Side-chain replacements in a minibinder against a Geodermatophilus DUF6318 protein

The starting design was a minibinder of 63 residues that rested its first two helices against a largely helical face of its target, a DUF6318 domain-containing protein from Geodermatophilus.

Target sequence: MGRAARTAAALVVATAALAGCSEAEPASETLPSTSAQAAPTTEALPPLGPADFPMPPEARQKTPAGAVEFTRYYMALGNHIATGPLDPEPLLELSNGCNTCQMVVDSYAADRTAGYMYGPSTYTFAESGPAMIEGDTAAVGFIYAESALTVYRPNGEVVQERSAAATGTLQSGAQLTWDAERVTWLVQILTVG

Starting binder sequence: MVDVEKMLKRLREHREEILSNPFLRRLQLRLFVVAIEESEDDPELYEKLKKEYKEFKRAIEEF

In silico complex, binder last:
């Protein structure tokens, strides 16, 4: 019997009712805190970041720890792009009006188009205290360092003026804004050293 | 390929921010190097970029 009302109720109850088997009415058990507890899940979200370097779920939380983990991921993504054939566009896509981010993207894109090659490099990231959140913004302090970078022409010659010594430790910071639609932070201001 | 107009506009609009930050100075210098190399077949642009690069390096020293 297609009890339209029941069918509609079942859809309305898509959450808990009769679903039949739920004796427990319901009511049950069902009530307390459930919806609120479910709100902050990231595991059902569409992935962000390049397929070979996806953003971890910890970075997709609107919390101080999530802001730190997003910033850690963003800096790691920059290094990942530098060591592989990836397009730097993801760094831009995870930013919003960030001048420093745009300059990094432009520099990587220019080097890739010119055919420059990078020697091996490493980096470190260490958070500098807890992130500060106010409304939809976060401020993250961190210490950042990069190893020396040697840049080569396609013919193998070193390009000294593009090569760099190790940076040493750089007191750094990021201001982030929360993008509720994509469920992620975005870099608005990035200061490295 | 460096978008020279965009690069120079950004440098004018964010001059103090770029000059005051060693990381941004380095990125800007690297952009100049590539832009100059890419302009070697355009003498007018090449000379303009070399002049802008020299002026930027001087501004770093004076900042």
């Amino acid at each position: 019997m297609g009890r339209a009302a029941r069918t509609a109720a079942a859809l309305v109850v898509a959450t808990a009712a009769l679903a039949g088997c739920s004796e427990a009415e319901p009511a049950s058990e069902t009530l307390p805190s459930t919806s609120a507890q479910a709100a902050p899940t990231t595991e059902a979200l569409p992935p962000l970041g390049p397929a070979d370097f996806p953003m971890p779920p910890e970075a997709r939380q609107k919390t101080p720890a999530g802001a730190v983990e997003f910033t850690r991921y963003y800096m790691a993504l920059g290094n990942h792009i530098a060591t592989g054939p990836l397009d730097p566009e993801p760094l831009l896509e995870l930013s919003n009006g960030c001048n420093t981010c745009q300059m990094v993207v432009d520099s990587y894109a220019a080097d890739r188009t010119a055919g420059y090659m990078y020697g091996p490099s490493t980096y470190t990231f260490a958070e500098s205290g807890p992130a500060m959140i106010e409304g939809d913004t976060a401020a993250v302090g961190f210490i950042y360092a990069e190893s020396a970078l040697t840049v080569y022409r396609p013919n193998g010659e070193v390009v000294q003026e593009r090569s760099a010594a190790a940076t040493g430790t750089l007191q750094s910071g990021a201001q982030l804004t929360w993008d509720a639609e994509r469920v992620t932070w975005l870099v608005q201001i990035l200061t490295v050293g | 390929m460096v978008d020279v107009e965009k690069m120079l506009k950004r440098l004018r609009e964010h001059r103090e921010e770029i000059l005051s930050n060693p990381f941004l100075r380095r990125l800007q210098l690297r952009l100049f190097v590539v832009a100059i190399e890419e302009s070697e077949d355009d003498p007018e642009l090449y000379e303009k970029l070399k002049k802008e690069y020299k002026e930027f390096k001087r501004a770093i020293e004076e900042f």

On the binder's first helix, K6 and R10 formed salt bridges with target D106, while R10, H14 and I18 together covered target N99 and M103. On the second helix, F23, L24, L27, L31 and V34 laid a hydrophobic stripe along the target helix from T100 to A110. Beside this stripe, binder R26 leaned on target A164, binder R30 paired with target D111, and binder E37 hydrogen-bonded to target Y116.

All structures and outcomes described here were computed, and none was measured by experiment. Each candidate was made from, and compared with, the best design so far, called the template.

1. The first candidate carried R30M, in the second helix. Predicted binding to the target dropped. The arginine had formed a salt bridge with target D111 and a hydrogen bond to the backbone of target R162, despite that residue's like charge. With methionine, the binder could not be placed reliably. A nonpolar side chain probably suited this polar site poorly, and the starting design remained the template.

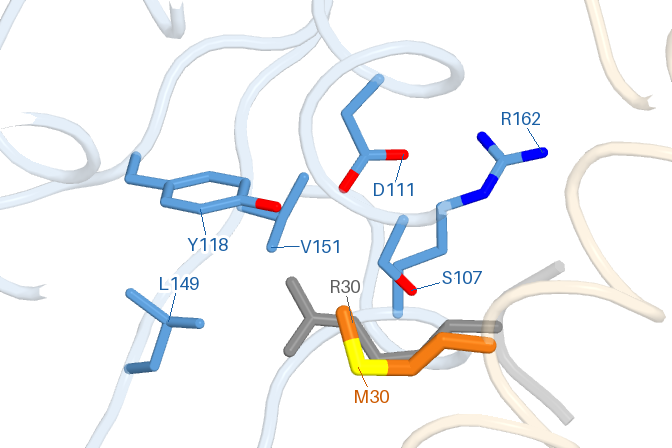
R30M near target S107, D111 and R162, with the old side chain in gray, the new one in orange and target residues in blue. Throughout, dashed lines are the polar contacts of just the one model drawn; the description keeps to bonds found in a majority of the models.

2. The replacement M1S, at the binder's amino terminus, was flagged as probably neutral for predicted affinity. M1 had made a backbone hydrogen bond with target T113, which serine only grazed. Elsewhere, binder N21 gained a hydrogen bond to the backbone of target G193, and binder R26 a salt bridge with target E146. These shifts brought no net benefit, and the replacement was not kept.

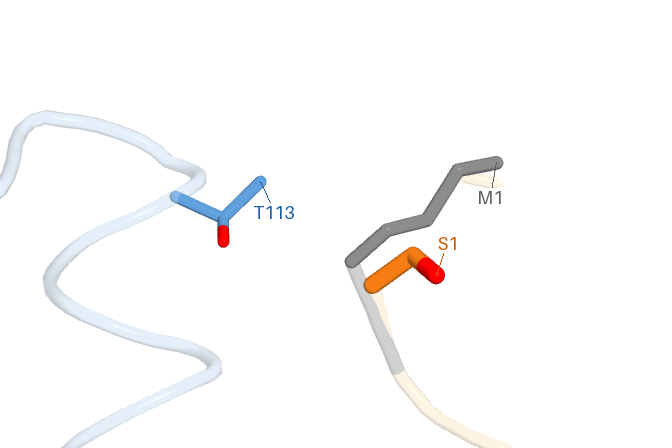
M1S beside target T113.

3. For the candidate combining R10F in the first helix with R30S in the second, predicted affinity went up. Phenylalanine gave up the salt bridge with target D106 but still lay against target N99 and M103. Serine lost the salt bridge with target D111, yet hydrogen-bonded to target R162 without bringing a positive charge near it. Binder H14 also gained a hydrogen bond to target N99, while binder K6 slipped away from target Q102. Relief of repulsion at a site that stayed polar may have helped, although neither replacement could be credited separately. Both entered the template.

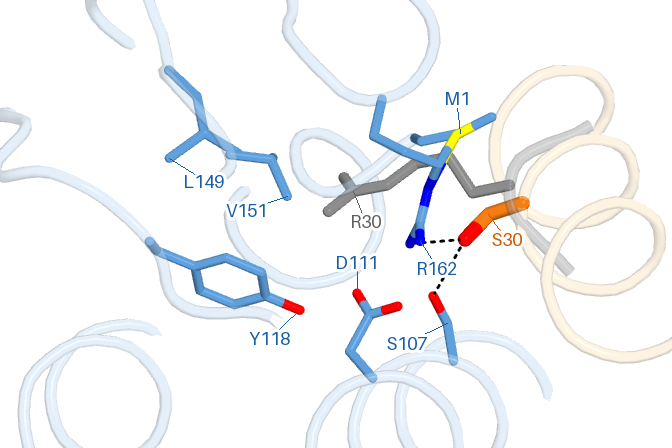
R30S among target S107, D111, Y118 and R162.

4. Given F23L and V34F together, both in the second helix, modelled binding fell sharply. In the template, F23 had nestled against target T100, V104 and V192, and V34 against target A110 and Y116. The candidate had no dependable bound arrangement. Leucine may have underfilled the first site, or phenylalanine overcrowded the second, but the pair could not distinguish these explanations. Both were discarded.

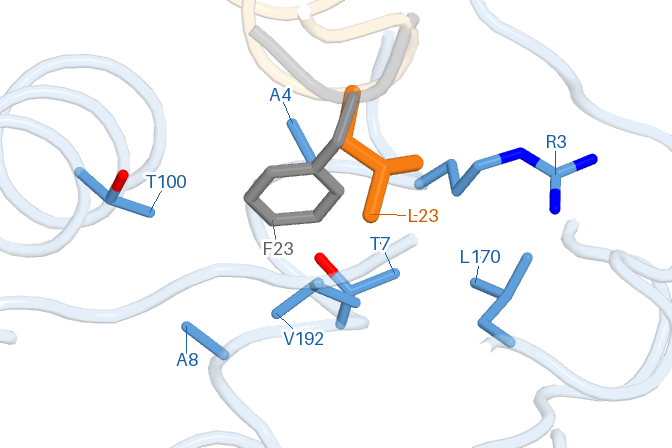
F23L, with the candidate laid onto the template's pose, near target T100, L170 and V192.

5. K6R, in the first helix, was flagged for a large predicted gain in affinity. The template's lysine had no steady contact with the target, whereas arginine lay along target Q102 and formed a salt bridge with target D106. Its longer reach and flat guanidinium group, well suited to a carboxylate, probably secured this end of the helix. The second helix also settled differently: binder F23, R26 and L27 gained contact with target E146, L149 and S107, respectively, while binder L24 left target T100. This candidate became the template.

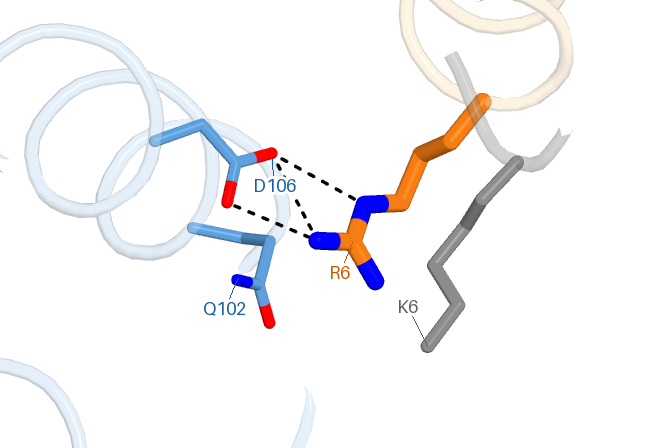
K6R beside target Q102 and D106.

6. Predicted affinity for the F23Y candidate stayed about the same. From the start of the second helix, either ring fitted against target V104, Y144, E146 and V192. The site apparently accommodated the added hydroxyl without rewarding it, which suggested that the shared aromatic ring did the work. Phenylalanine was retained.

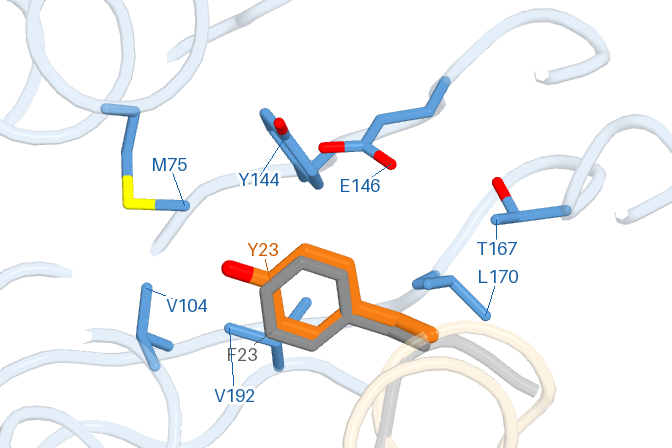
F23Y among target V104, Y144, E146 and V192.

7. With the neighbouring replacements R26Y and L27M in the second helix, computed binding dropped steeply. R26 had paired with target E146 and rested on target L149 and A164, while L27 had covered target M103, V104 and S107. No trustworthy placement emerged for the candidate. The lost charge, the more flexible methionine or both could have been responsible, and neither replacement was kept.

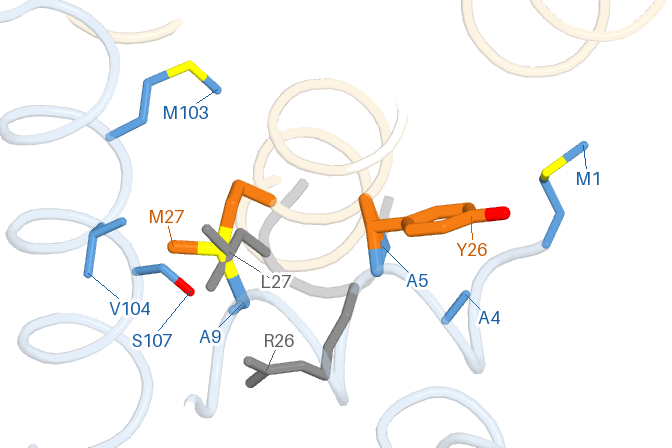
R26Y and L27M, with target residues including M103, V104 and S107.

8. E37D, farther along the second helix, was flagged for a large predicted loss of affinity. Glutamate had lain against target Y116, hydrogen-bonded to it and formed a salt bridge with target R153. Aspartate scarcely reached the tyrosine and made neither bond. Since it carries the same charge on a side chain one methylene shorter, length appeared to be what was missing. The template kept E37.

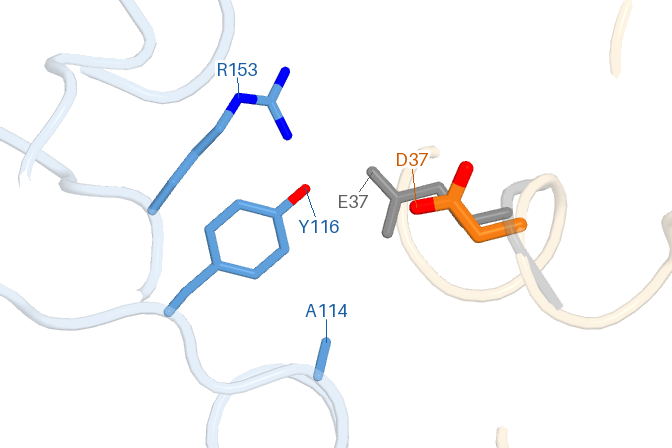
E37D near target A114, Y116 and R153.

9. For R26Y on its own, predicted affinity went far down. As in candidate 7, the binder found no reliable position on the target. Tyrosine could not reproduce the arginine's salt bridge with target E146, and its rigid ring may have fitted poorly beside target L149 and A164. This replacement was thus sufficient for a large loss, leaving the effect of L27M alone unknown. R26 stayed.

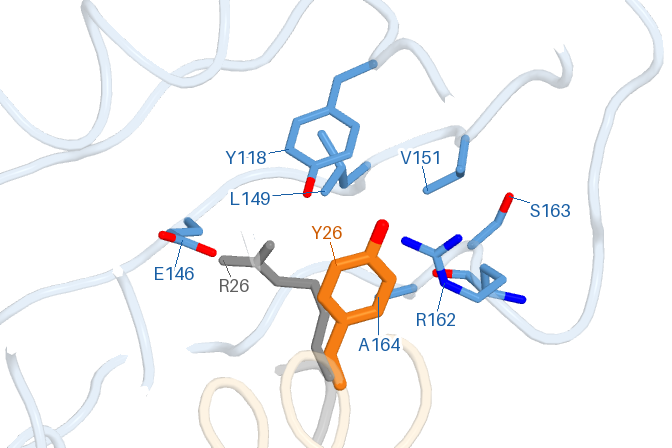
R26Y, with the candidate laid onto the template's pose, near target E146, L149 and A164.

10. Given F10E in the first helix, expected binding stayed roughly level. The phenyl ring had covered target N99 and M103, whereas glutamate merely brushed N99. The ring's contacts therefore seemed dispensable in this template. That hinted, without proving it, that R30S had been the more useful part of candidate 3. The template was left unchanged.

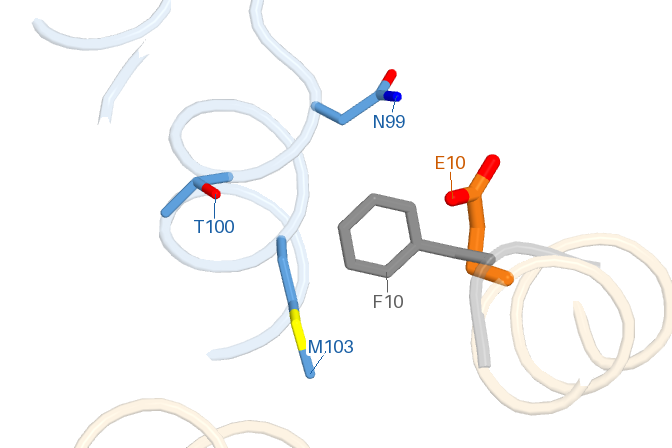
F10E beside target N99, T100 and M103.

11. F10P, at the same position, was flagged for a severe loss of predicted affinity. The binder no longer had a well-defined seat on the target. Losing the ring's contact with target N99 and M103 was an unlikely cause, since glutamate had been tolerated. Proline lacks the amide hydrogen needed for a helical hydrogen bond, so it more probably distorted the first helix. It was rejected.

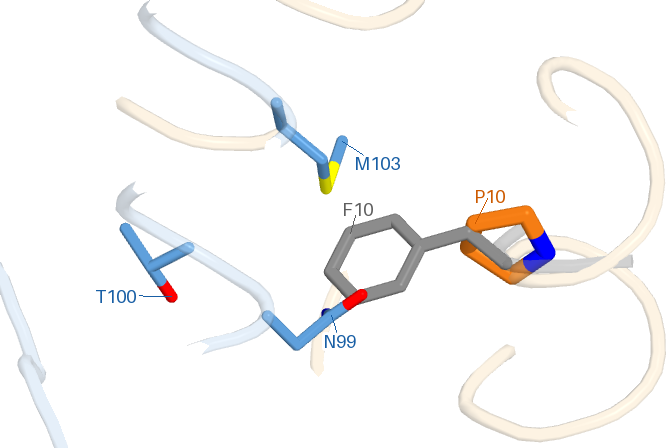
F10P beside target N99, T100 and M103.

12. Predicted affinity for the R6H candidate went down markedly. Arginine had tied the first helix to target Q102 and D106, but histidine made only glancing contact with D106. Binder L31 also lost contact with target S107, although binder S30 drew against target R162. Histidine is shorter and mostly uncharged at neutral pH, which plausibly explained the missing salt bridge. R6 was retained.

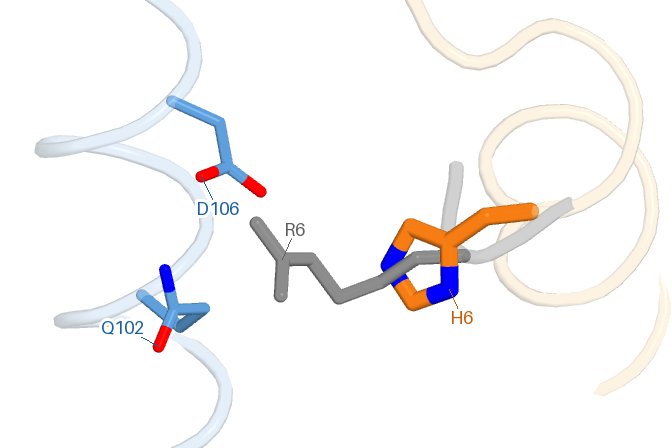
R6H beside target Q102 and D106.

13. With Q28F in the second helix, modelled binding fell a long way. Glutamine had rested against target M103, which phenylalanine hardly touched despite being more hydrophobic. Binder R6 gained contact with target M103, and binder R26 gained hydrogen bonds to the backbone of target S147 and A165, while binder E37 no longer lay against target Y116. The ring may have shifted the binder, but these mixed changes did not explain so large a loss. The candidate was set aside.

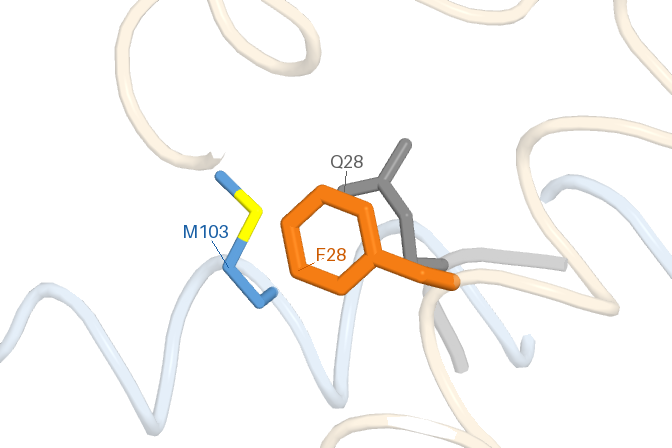
Q28F beside target M103.

14. R6Y, in the first helix, was flagged for a large drop in predicted affinity. Tyrosine only skimmed target Q102 and D106, and the salt bridge disappeared. Binder F23 and L24 gained contact with target T100, but binder N21, F23 and R26 lost interactions with target V192, E146 and L149, respectively. Taken with lysine and histidine, this suggested that position 6 needed arginine's combination of charge, reach and shape. Arginine again stayed.

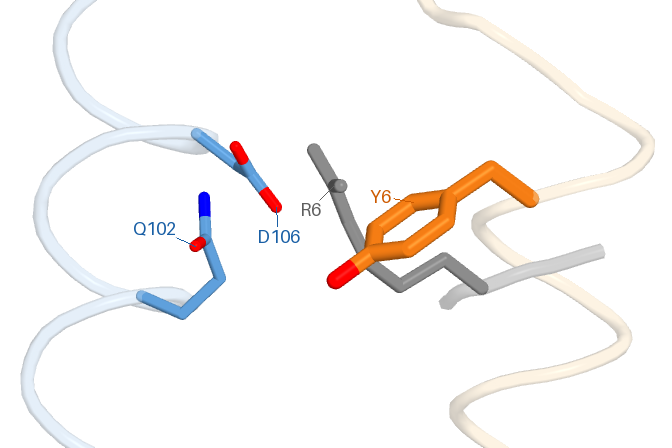
R6Y beside target Q102 and D106.

15. For N21S, in the loop leading into the second helix, predicted affinity went up. Asparagine and serine both hydrogen-bonded to the backbone of target V192, so the contacts did not explain the gain. Serine may have made the same bond with less crowding near the target's carboxyl terminus. The replacement was carried forward.

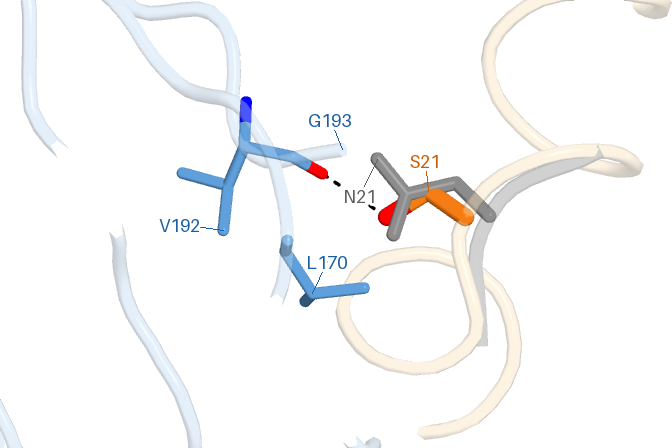
N21S near target L170, V192 and G193.

The best design overall was candidate 15, which carried K6R, R10F, N21S and R30S. Its predicted binding was far better than that of the starting design, and its interface was modelled with confidence.

Final binder sequence: MVDVERMLKFLREHREEILSSPFLRRLQLSLFVVAIEESEDDPELYEKLKKEYKEFKRAIEEF

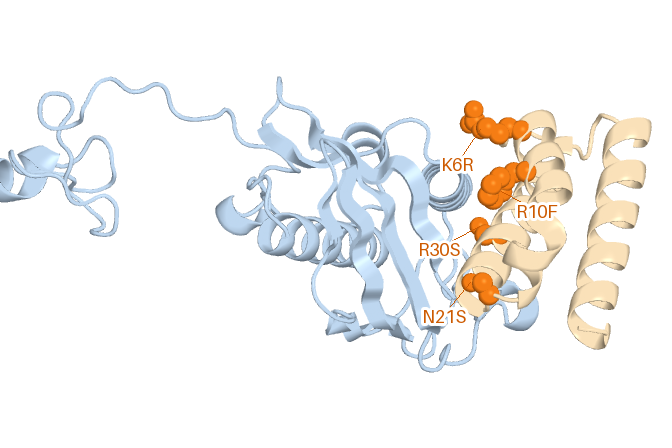
The whole final complex, with the target in pale blue, the binder in pale orange and the side chains from K6R, R10F, N21S and R30S as orange spheres.

Against this target, the predictions favored a hydrophobic stripe bordered by polar side chains of the proper length. In the stripe, binder position 23 presented an aromatic ring, either phenylalanine or tyrosine, to target V104, Y144 and V192, while binder L27, L31 and V34 followed the target helix from M103 to A114. Around it, the preferred anchors were arginine at position 6 for target D106, arginine at 26 for target E146, glutamine at 28 for target M103 and glutamate at 37 for target Y116. Small polar residues suited the remaining sites: binder S21 bonded to the backbone of target V192, and binder S30, introduced together with F10, bonded to target S107, D111 and R162 in the final model.

Binder positions 1 and 10 allowed some freedom. The predictions disfavored proline within the first helix, substitutes for the anchoring arginines, a shorter acid at 37, phenylalanine at 28, methionine at 30, and the combination of leucine at 23 with phenylalanine at 34.